Biochemist: What is the target?

Structural biologist: An N-acetyltransferase domain-containing protein, possibly just one domain of it. The site is a largely helical surface with an adjoining loop. All structures and binding outcomes here come from computation, not measurement.

Biochemist: The target sequence is MKTIKTKQEYNEIINIRKKVFIEEQKVPQVIEIDEYEKEATHFIMYLNKEPIGCARIRFNNFAKLERIAVLKKHRRNGFGKRLTEFLIDYCHKKNIFDIHLNSQLYVADFYEKIGFKKVGEVFYEAGIKHVEMVLENP

The starting nanobody is EVQLVESGGGLVQAGGSLRLSCVASGIITDDTFLAWYRQPPGNERDWVATIYQDIIGYADSVKGRFTVSRDNAKNTLYLQMNSLEPEDTATYYCWDWDDDIWGQGTLVTVSS

Folding the sequences together gives this model.
């Protein structure tokens, strides 16, 4: 698990996003490029040199974890948890403890087991129910 | 070294259309990350649109009115601007993320 430094690493992130959000989930709106893409910190996870997962963090008044994806064939091996915990640790090493994400509602239990809690009301994005979640301070 | 040159700016009445071009001195491909930004007079540069492979993004203020495209054979990025408003008045810049290179800009003035 690392931050990216090269265009090739960015291409690998984009391919993972396409496989997960477009091909699997059928929600191409999730991978639309926004104004934050350049300034965000991008992360890639490898298994034996194979790119298997990705995420990004944008830092504003708090850290927002976004675009979290693990390739389907590598799920159920704890990589989603490892990826999320790495992102949390990265934020903590920068002395940033206010960490947010917007979870698809059916995935919210996964983040709750890591220490996030739901905040606010359920909302729709790209036709899918979401909820904002915030990491409880240790 | 890649250089970017914008053209196609000018004076247009509100409701009109313009097509901007950005010609790269080097080769562009689907893997070239390209964007349009604009700088209204006396303001900061604002993001307008980005294209990478088949993935496109637009600022909310231009969605449905502007279309970004590219022709890799001509090493050219385009911005089709329709239904122009006076608030679209700005110097428009093309940008290459990979090399962090900006063009010199082309001025668009939309009169009421």
């Amino acid at each position: 698990m690392k931050t990216i430094k090269t265009k090739q690493e960015y291409n690998e992130i984009i391919n993972i996003r396409k496989k997960v959000f477009i091909e699997e989930q059928k929600v191409p709106q999730v991978i639309e490029i926004d104004e934050y893409e350049k300034e965000a910190t991008h992360f890639i996870m490898y298994l034996n040199k194979e790119p298997i997962g990705c995420a990004r963090i944008r830092f504003n008044n708090f850290a927002k974890l976004e675009r979290i994806a693990v390739l389907k064939k590598h799920r159920r091996n704890g990589f989603g948890k490892r990826l999320t915990e790495f992102l949390i640790d990265y934020c903590h090493k920068k002395n940033i403890f206010d960490i947010h994400l917007n979870s698809q509602l059916y995935v919210a239990d996964f983040y709750e087991k890591i220490g996030f809690k739901k905040v606010g009301e359920v909302f729709y994005e790209a036709g899918i129910k979401h909820v904002e979640m915030v990491l409880e301070n240790p | 070294e890649v250089q970017l040159v914008e053209s196609g700016g000018g004076l247009v009445q509100a409701g009109g259309s313009l097509r901007l071009s950005c010609v790269a001195s080097g080769i562009i491909t689907d893997d070239t990350f390209l964007a349009w930004y604009r700088q209204p007079p006396g303001n900061e540069r604002d993001w307008v649109a980005t294209i990478y492979q088949d993935i496109i993004g637009y600022a909310d203020s231009v969605k449905g009115r502007f279309t970004v495209s590219r022709d890799n054979a001509k090493n050219t990025l385009y911005l089709q601007m329709n239904s122009l408003e006076p608030e679209d008045t700005a110097t428009y810049y093309c940008w290459d993320w990979d090399d962090d290179i900006w063009g010199q800009g082309t001025l668009v003035t939309v009169s009421s």

Numbering runs sequentially along each chain. The first variant changes the binder's Tyr52 to Asn and Tyr58 to Val in CDR2, and Trp95 to Asp and Trp97 to Tyr in CDR3. The start has no reliable pose, so their contacts are unknown. How does this change affinity?

Structural biologist: Probably lowers it. The variant cannot be placed either, so no contacts explain why.

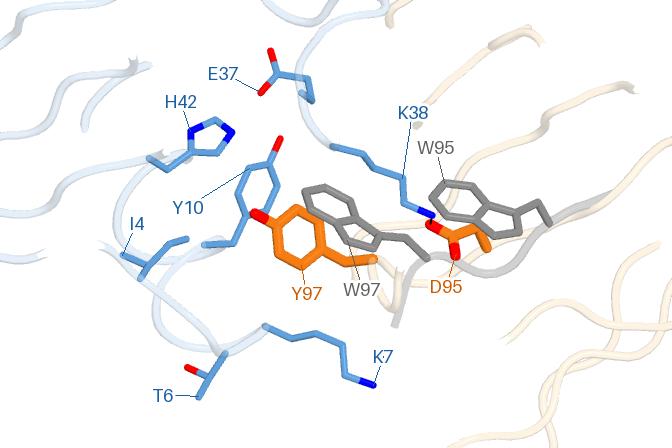
Trp97 to Tyr and Trp95 to Asp near target Tyr10, Glu37 and Lys38, with old side chains gray, new ones orange and target residues blue. In every panel, a dashed line is a polar contact in that particular model; a bond that most other predictions lack is treated as absent in the text.

Biochemist: Is Tyr52 to His, Asp54 to Thr, Ile55 to Val and Ile56 to Val, all in CDR2, an improvement or a regression?

Structural biologist: A predicted regression, again without a dependable pose. The start remains the incumbent, our best design so far.

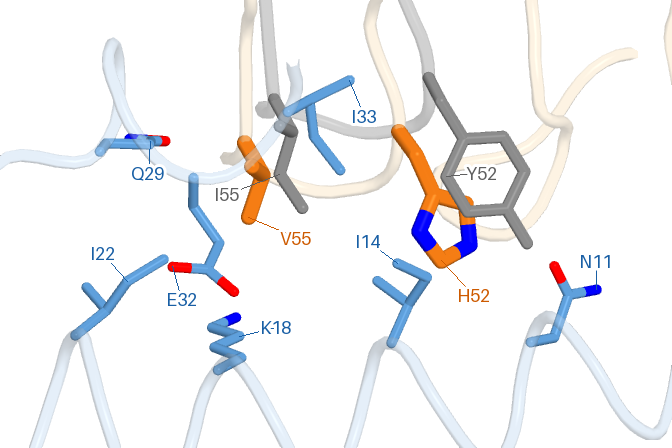
Ile55 to Val and Tyr52 to His, with target Asn11, Ile14, Lys18 and Ile33.

Biochemist: Does Asp31 to Leu in CDR1, with Ile56 to Thr, Tyr58 to Thr and Trp95 to Gln, improve binding?

Structural biologist: Yes, in the prediction, and it becomes the incumbent. A definite pose appears. Leu31 rests against the target's Asn11, and Gln95 hydrogen-bonds to its Lys38. Thr56 forms a backbone-to-backbone hydrogen bond with target Ile33, which Thr58 grazes. Shedding two bulky aromatics may let the binder settle, but no single substitution can be credited.

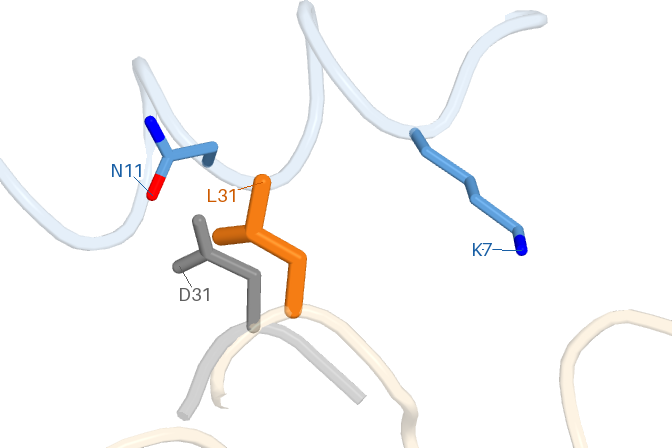
Asp31 to Leu, with target Lys7 and Asn11.

Biochemist: Next are Gln53 to Trp, Asp54 to Glu, Thr56 to Tyr and Trp97 to Tyr. Besides Thr56's backbone bond, Gln53 hydrogen-bonds to target Asn11 and Lys18, Asp54 salt-bridges Lys18, and Trp97 lies against Ile33, Glu37 and Lys38. What happens to affinity?

Structural biologist: It probably falls sharply, and the pose becomes uncertain. Larger CDR2 side chains may disrupt the polar contacts around Lys18, while Tyr offers less packing surface than Trp.

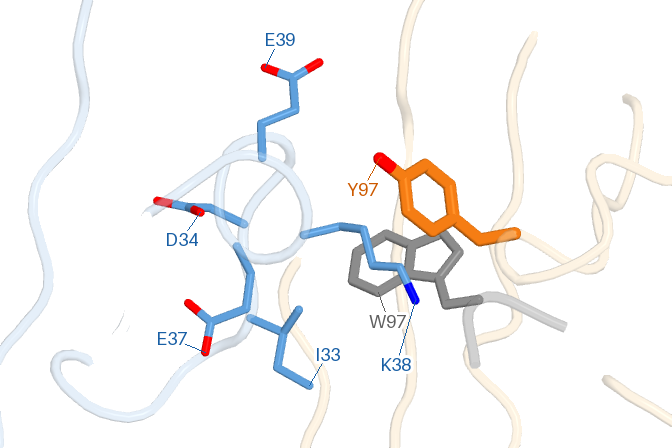
Trp97 to Tyr, with target Ile33, Glu37 and Lys38.

Biochemist: Take Leu31 to Gln, Asp54 to Glu, Thr56 to Leu and Asp98 to Ile. The first three positions contact the target as described, and Asp98 packs and salt-bridges with its Lys7. Improvement or regression?

Structural biologist: A large predicted regression, with no trustworthy pose. Glu keeps the charge but may reach too far for Lys18, though the other substitutions could equally be responsible.

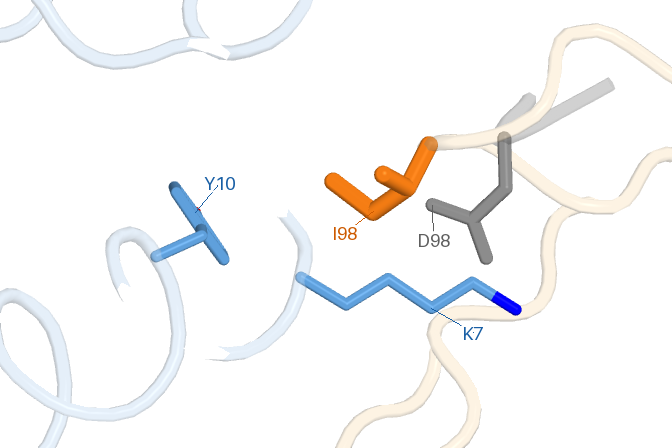
Asp98 to Ile, with target Lys7 and Tyr10.

Biochemist: Tyr52 packs against target Tyr10 and Ile14, and Gln95 bonds to Lys38. Does Tyr52 to Asp with Gln95 to Leu help?

Structural biologist: No, predicted binding is far worse and the placement is lost. Trading a ring for a short, charged group beside hydrophobic residues is plausibly costly, and Leu cannot make Gln's hydrogen bond.

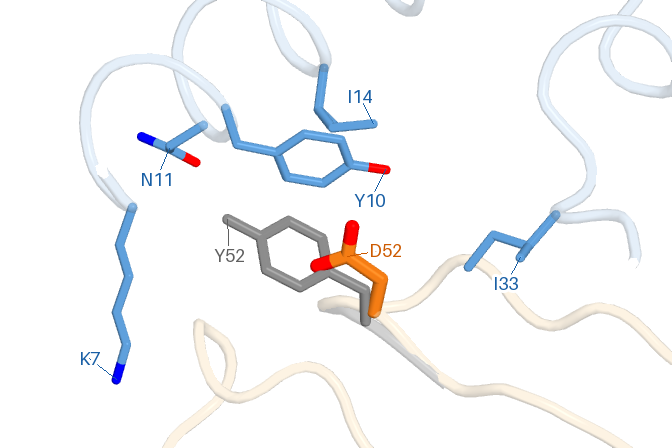
Tyr52 to Asp, overlaid on the earlier pose, with target Tyr10 and Ile14.

Biochemist: How do Thr50 to Phe, Asp54 to Phe, Trp97 to Tyr and Asp98 to Asn affect affinity? Thr50 and Trp97 both touch target Ile33, and the aspartates pair with Lys18 and Lys7.

Structural biologist: They probably lower it greatly, leaving no clear pose. Two salt-bridging charges go at once, and Phe50 may crowd Ile33, but their separate costs are unknown.

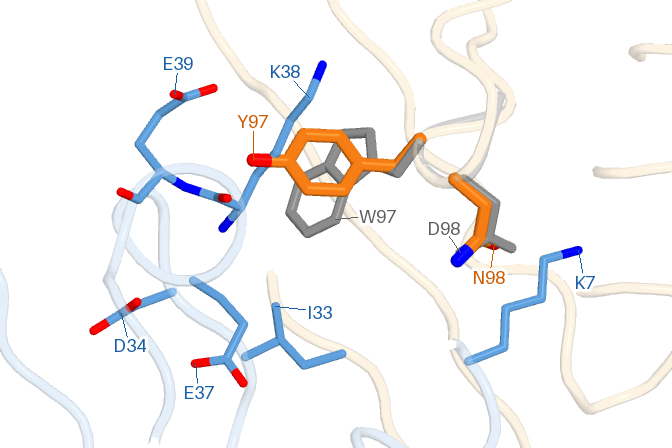
Trp97 to Tyr and Asp98 to Asn, overlaid on the earlier pose, with target Lys7, Ile33 and Lys38.

Biochemist: The binder's Phe33 sits against target Tyr10 and Ile33, and Asp100 salt-bridges Lys38. Is Phe33 to Ala with Asp100 to Asn a gain or a regression?

Structural biologist: A large regression in the model, which no longer settles on a pose. Ala may leave a hollow beside Tyr10, and Asn cannot balance the lysine's charge.

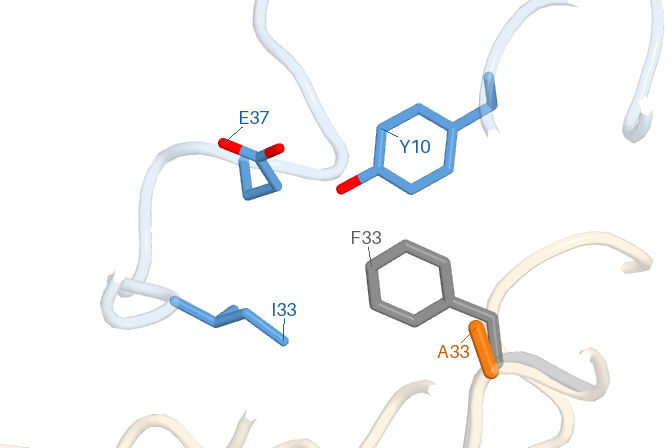
Binder Phe33 to Ala, overlaid on the earlier pose, with target Tyr10, Ile33 and Glu37.

Biochemist: Thr29 has no consistent contact, Thr56 and Thr58 meet target Ile33, and Gln95 meets Lys38. Does Thr29 to Asp, with Thr56 to Ile, Thr58 to Tyr and Gln95 to Trp, improve binding?

Structural biologist: No, it is predicted to be worse, with an unreliable pose. Three substitutions restore starting residues, suggesting that Leu31 alone is insufficient, although Asp29 confounds that reading.

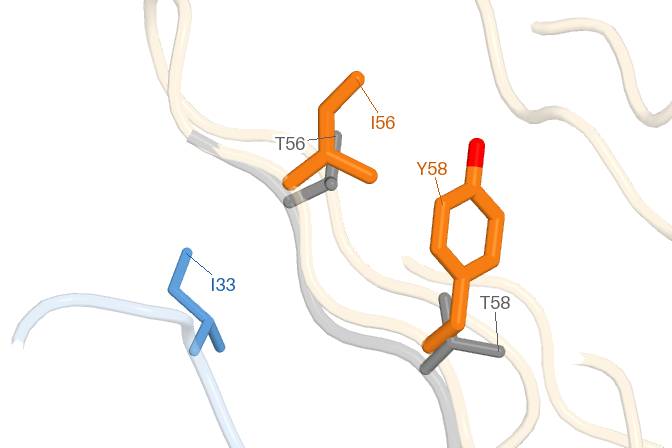
Thr56 to Ile and Thr58 to Tyr, with target Ile33.

Biochemist: What about Phe33 to Leu with Asp99 to Thr? Phe33 touches target Tyr10 and Ile33, while Asp99 has no steady partner. How does affinity respond?

Structural biologist: It probably rises, making this the incumbent. Leu33 keeps Tyr10 but loses target Ile33, the binder's Ile55 loses Ile14, and Thr99 remains unengaged. The contacts do not explain the gain, though they suggest position 33 needs no ring.

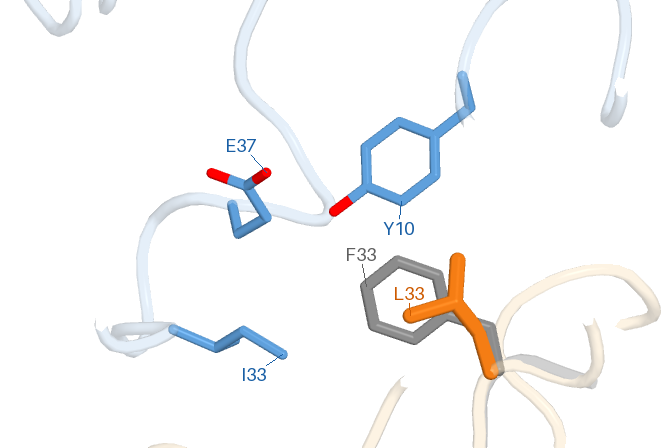
Binder Phe33 to Leu, with target Tyr10, Ile33 and Glu37.

Biochemist: Now Tyr52 to Phe, Gly57 to Ser, Asp98 to Glu and Thr99 to Asn. Tyr52 covers target Tyr10 and Ile14, Gly57 brushes Ile33, Asp98 pairs with Lys7, and Thr99 is free. Improvement or regression?

Structural biologist: A large predicted regression, without a credible pose. These substitutions look mild, but Tyr's hydroxyl or Gly's backbone freedom may matter.

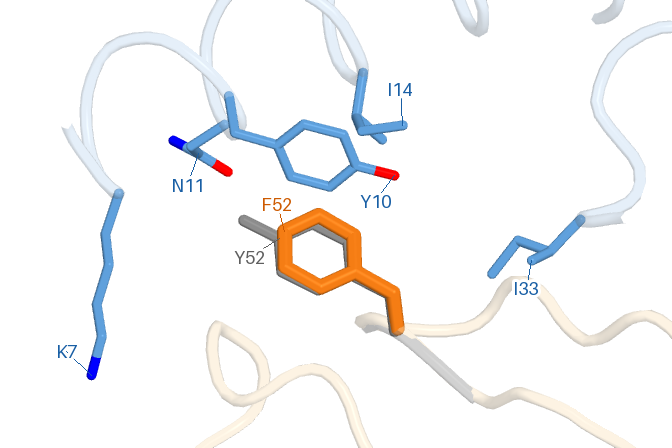
Tyr52 to Phe, overlaid on the earlier pose, with target Tyr10, Asn11 and Ile14.

Biochemist: Thr58 skims target Ile33, and Gln95 now only just reaches Lys38. Does Thr58 to Ile with Gln95 to Leu strengthen binding?

Structural biologist: No, predicted binding weakens. Leu95 packs against Lys38, and Ile58 grazes target Val30 and Ile33. However, Ile33 loses its packing with the binder's Trp47 and its backbone bond with Thr56, which may outweigh the new hydrophobic contact. Leu95 still permits a pose here, hinting that Asp52 was its more damaging companion earlier.

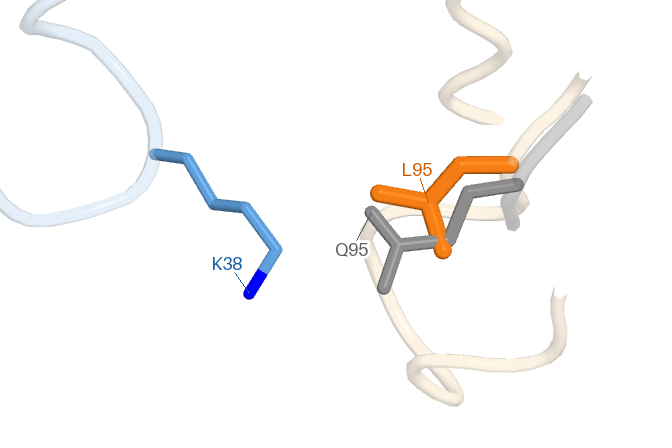
Gln95 to Leu, with target Lys38.

Biochemist: Consider Ile55 to Leu, Thr56 to Ser, Thr58 to Glu and Asp98 to Asn. Ile55 lies against target Lys18, Ile31 and Ile33, both threonines meet Ile33, and Asp98 pairs with Lys7. How does affinity change?

Structural biologist: It probably increases, and this becomes the incumbent. Leu55 adds Ile14 to those contacts, Ser56 keeps the backbone bond, and Glu58 brushes Ile33. Asn98 still packs on Lys7, as Leu31 now does too. Leu's branching may fit the hydrophobic patch better, though its effect is not isolated. The Lys7 salt bridge appears dispensable.

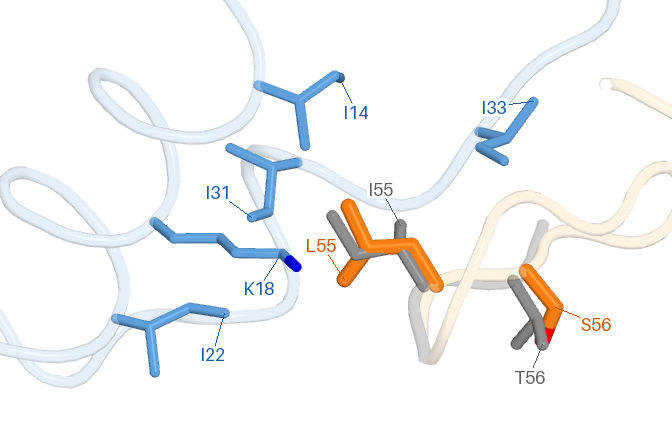
Ile55 to Leu and Thr56 to Ser, with target Ile14, Lys18, Ile31 and Ile33.

Biochemist: Leu31 touches target Lys7 and Asn11, Tyr52 now adds a hydrogen bond to Asn11, and Ser56 and Gly57 meet Ile33. Is Leu31 to Met, Tyr52 to His, Ser56 to Gly and Gly57 to Asp an advance or a regression?

Structural biologist: A large predicted regression, with no firm pose. His may not span Tyr52's contacts, and moving the glycine could unsettle the strand beside Ile33.

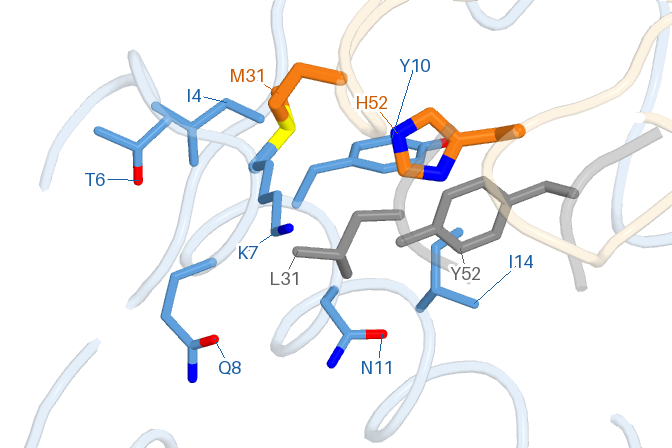
Tyr52 to His and Leu31 to Met, with target Lys7, Tyr10, Asn11 and Ile14.

Biochemist: Does Leu31 to Asn, Tyr52 to Phe, Gln95 to Trp and Asp100 to Asn improve binding? The first two positions share target Asn11, and the others share Lys38.

Structural biologist: No, it is predicted to be much worse, and cannot be placed reliably. Phe lacks the hydroxyl for Asn11 and Asn100 the charge for Lys38, so both patches plausibly suffer.

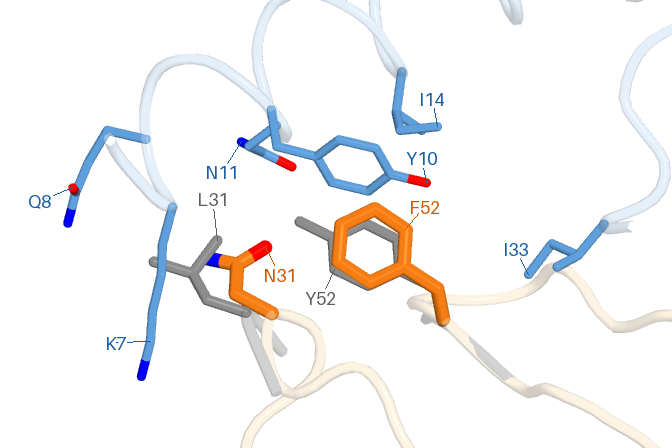
Tyr52 to Phe and Leu31 to Asn, overlaid on the earlier pose, with target Lys7, Tyr10, Asn11 and Ile14.

Biochemist: Which design is best overall?

Structural biologist: The incumbent, carrying Leu31, Leu33, Leu55, Ser56, Glu58, Gln95, Asn98 and Thr99. It is predicted to bind far better than the start, with a confident interface.

Its sequence is EVQLVESGGGLVQAGGSLRLSCVASGIITDLTLLAWYRQPPGNERDWVATIYQDLSGEADSVKGRFTVSRDNAKNTLYLQMNSLEPEDTATYYCQDWNTDIWGQGTLVTVSS

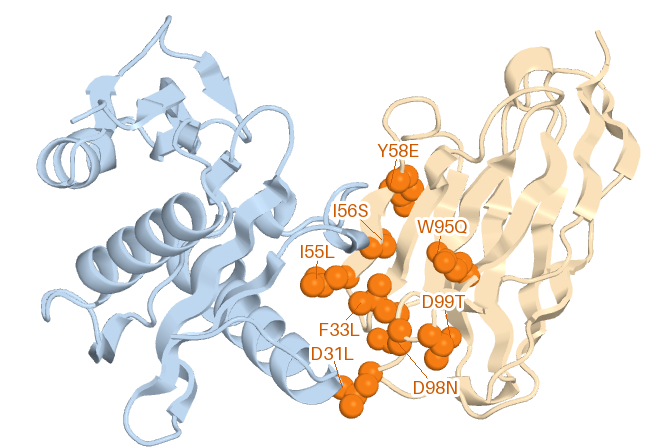
The final complex, with the target pale blue, the binder pale orange and side chains that differ from the start as orange spheres.

Biochemist: What does this target want from a binder?

Structural biologist: The predictions favor hydrophobic packing bordered by polar contacts. The binder's Tyr52, Leu33 and Leu55 cover target Tyr10, Ile14 and Ile31. Thr50, Leu55 and Trp97 surround target Ile33, with a small polar residue at 56 bonding to its backbone. Leu31 and Asn98 lean on Lys7, while Tyr52 and Gln53 hydrogen-bond to Asn11. Asp54 and Asp100 balance target Lys18 and Lys38. In the framework, Lys63 pairs with target Glu32, and Trp47 packs on Asp34 and Glu35.

The predictions argue against replacing Tyr52, Asp54, Gly57, Trp97 or Asp100, and against bulky hydrophobic residues at 56, 58 or 95. Since substitutions always come in groups, those warnings remain inferences.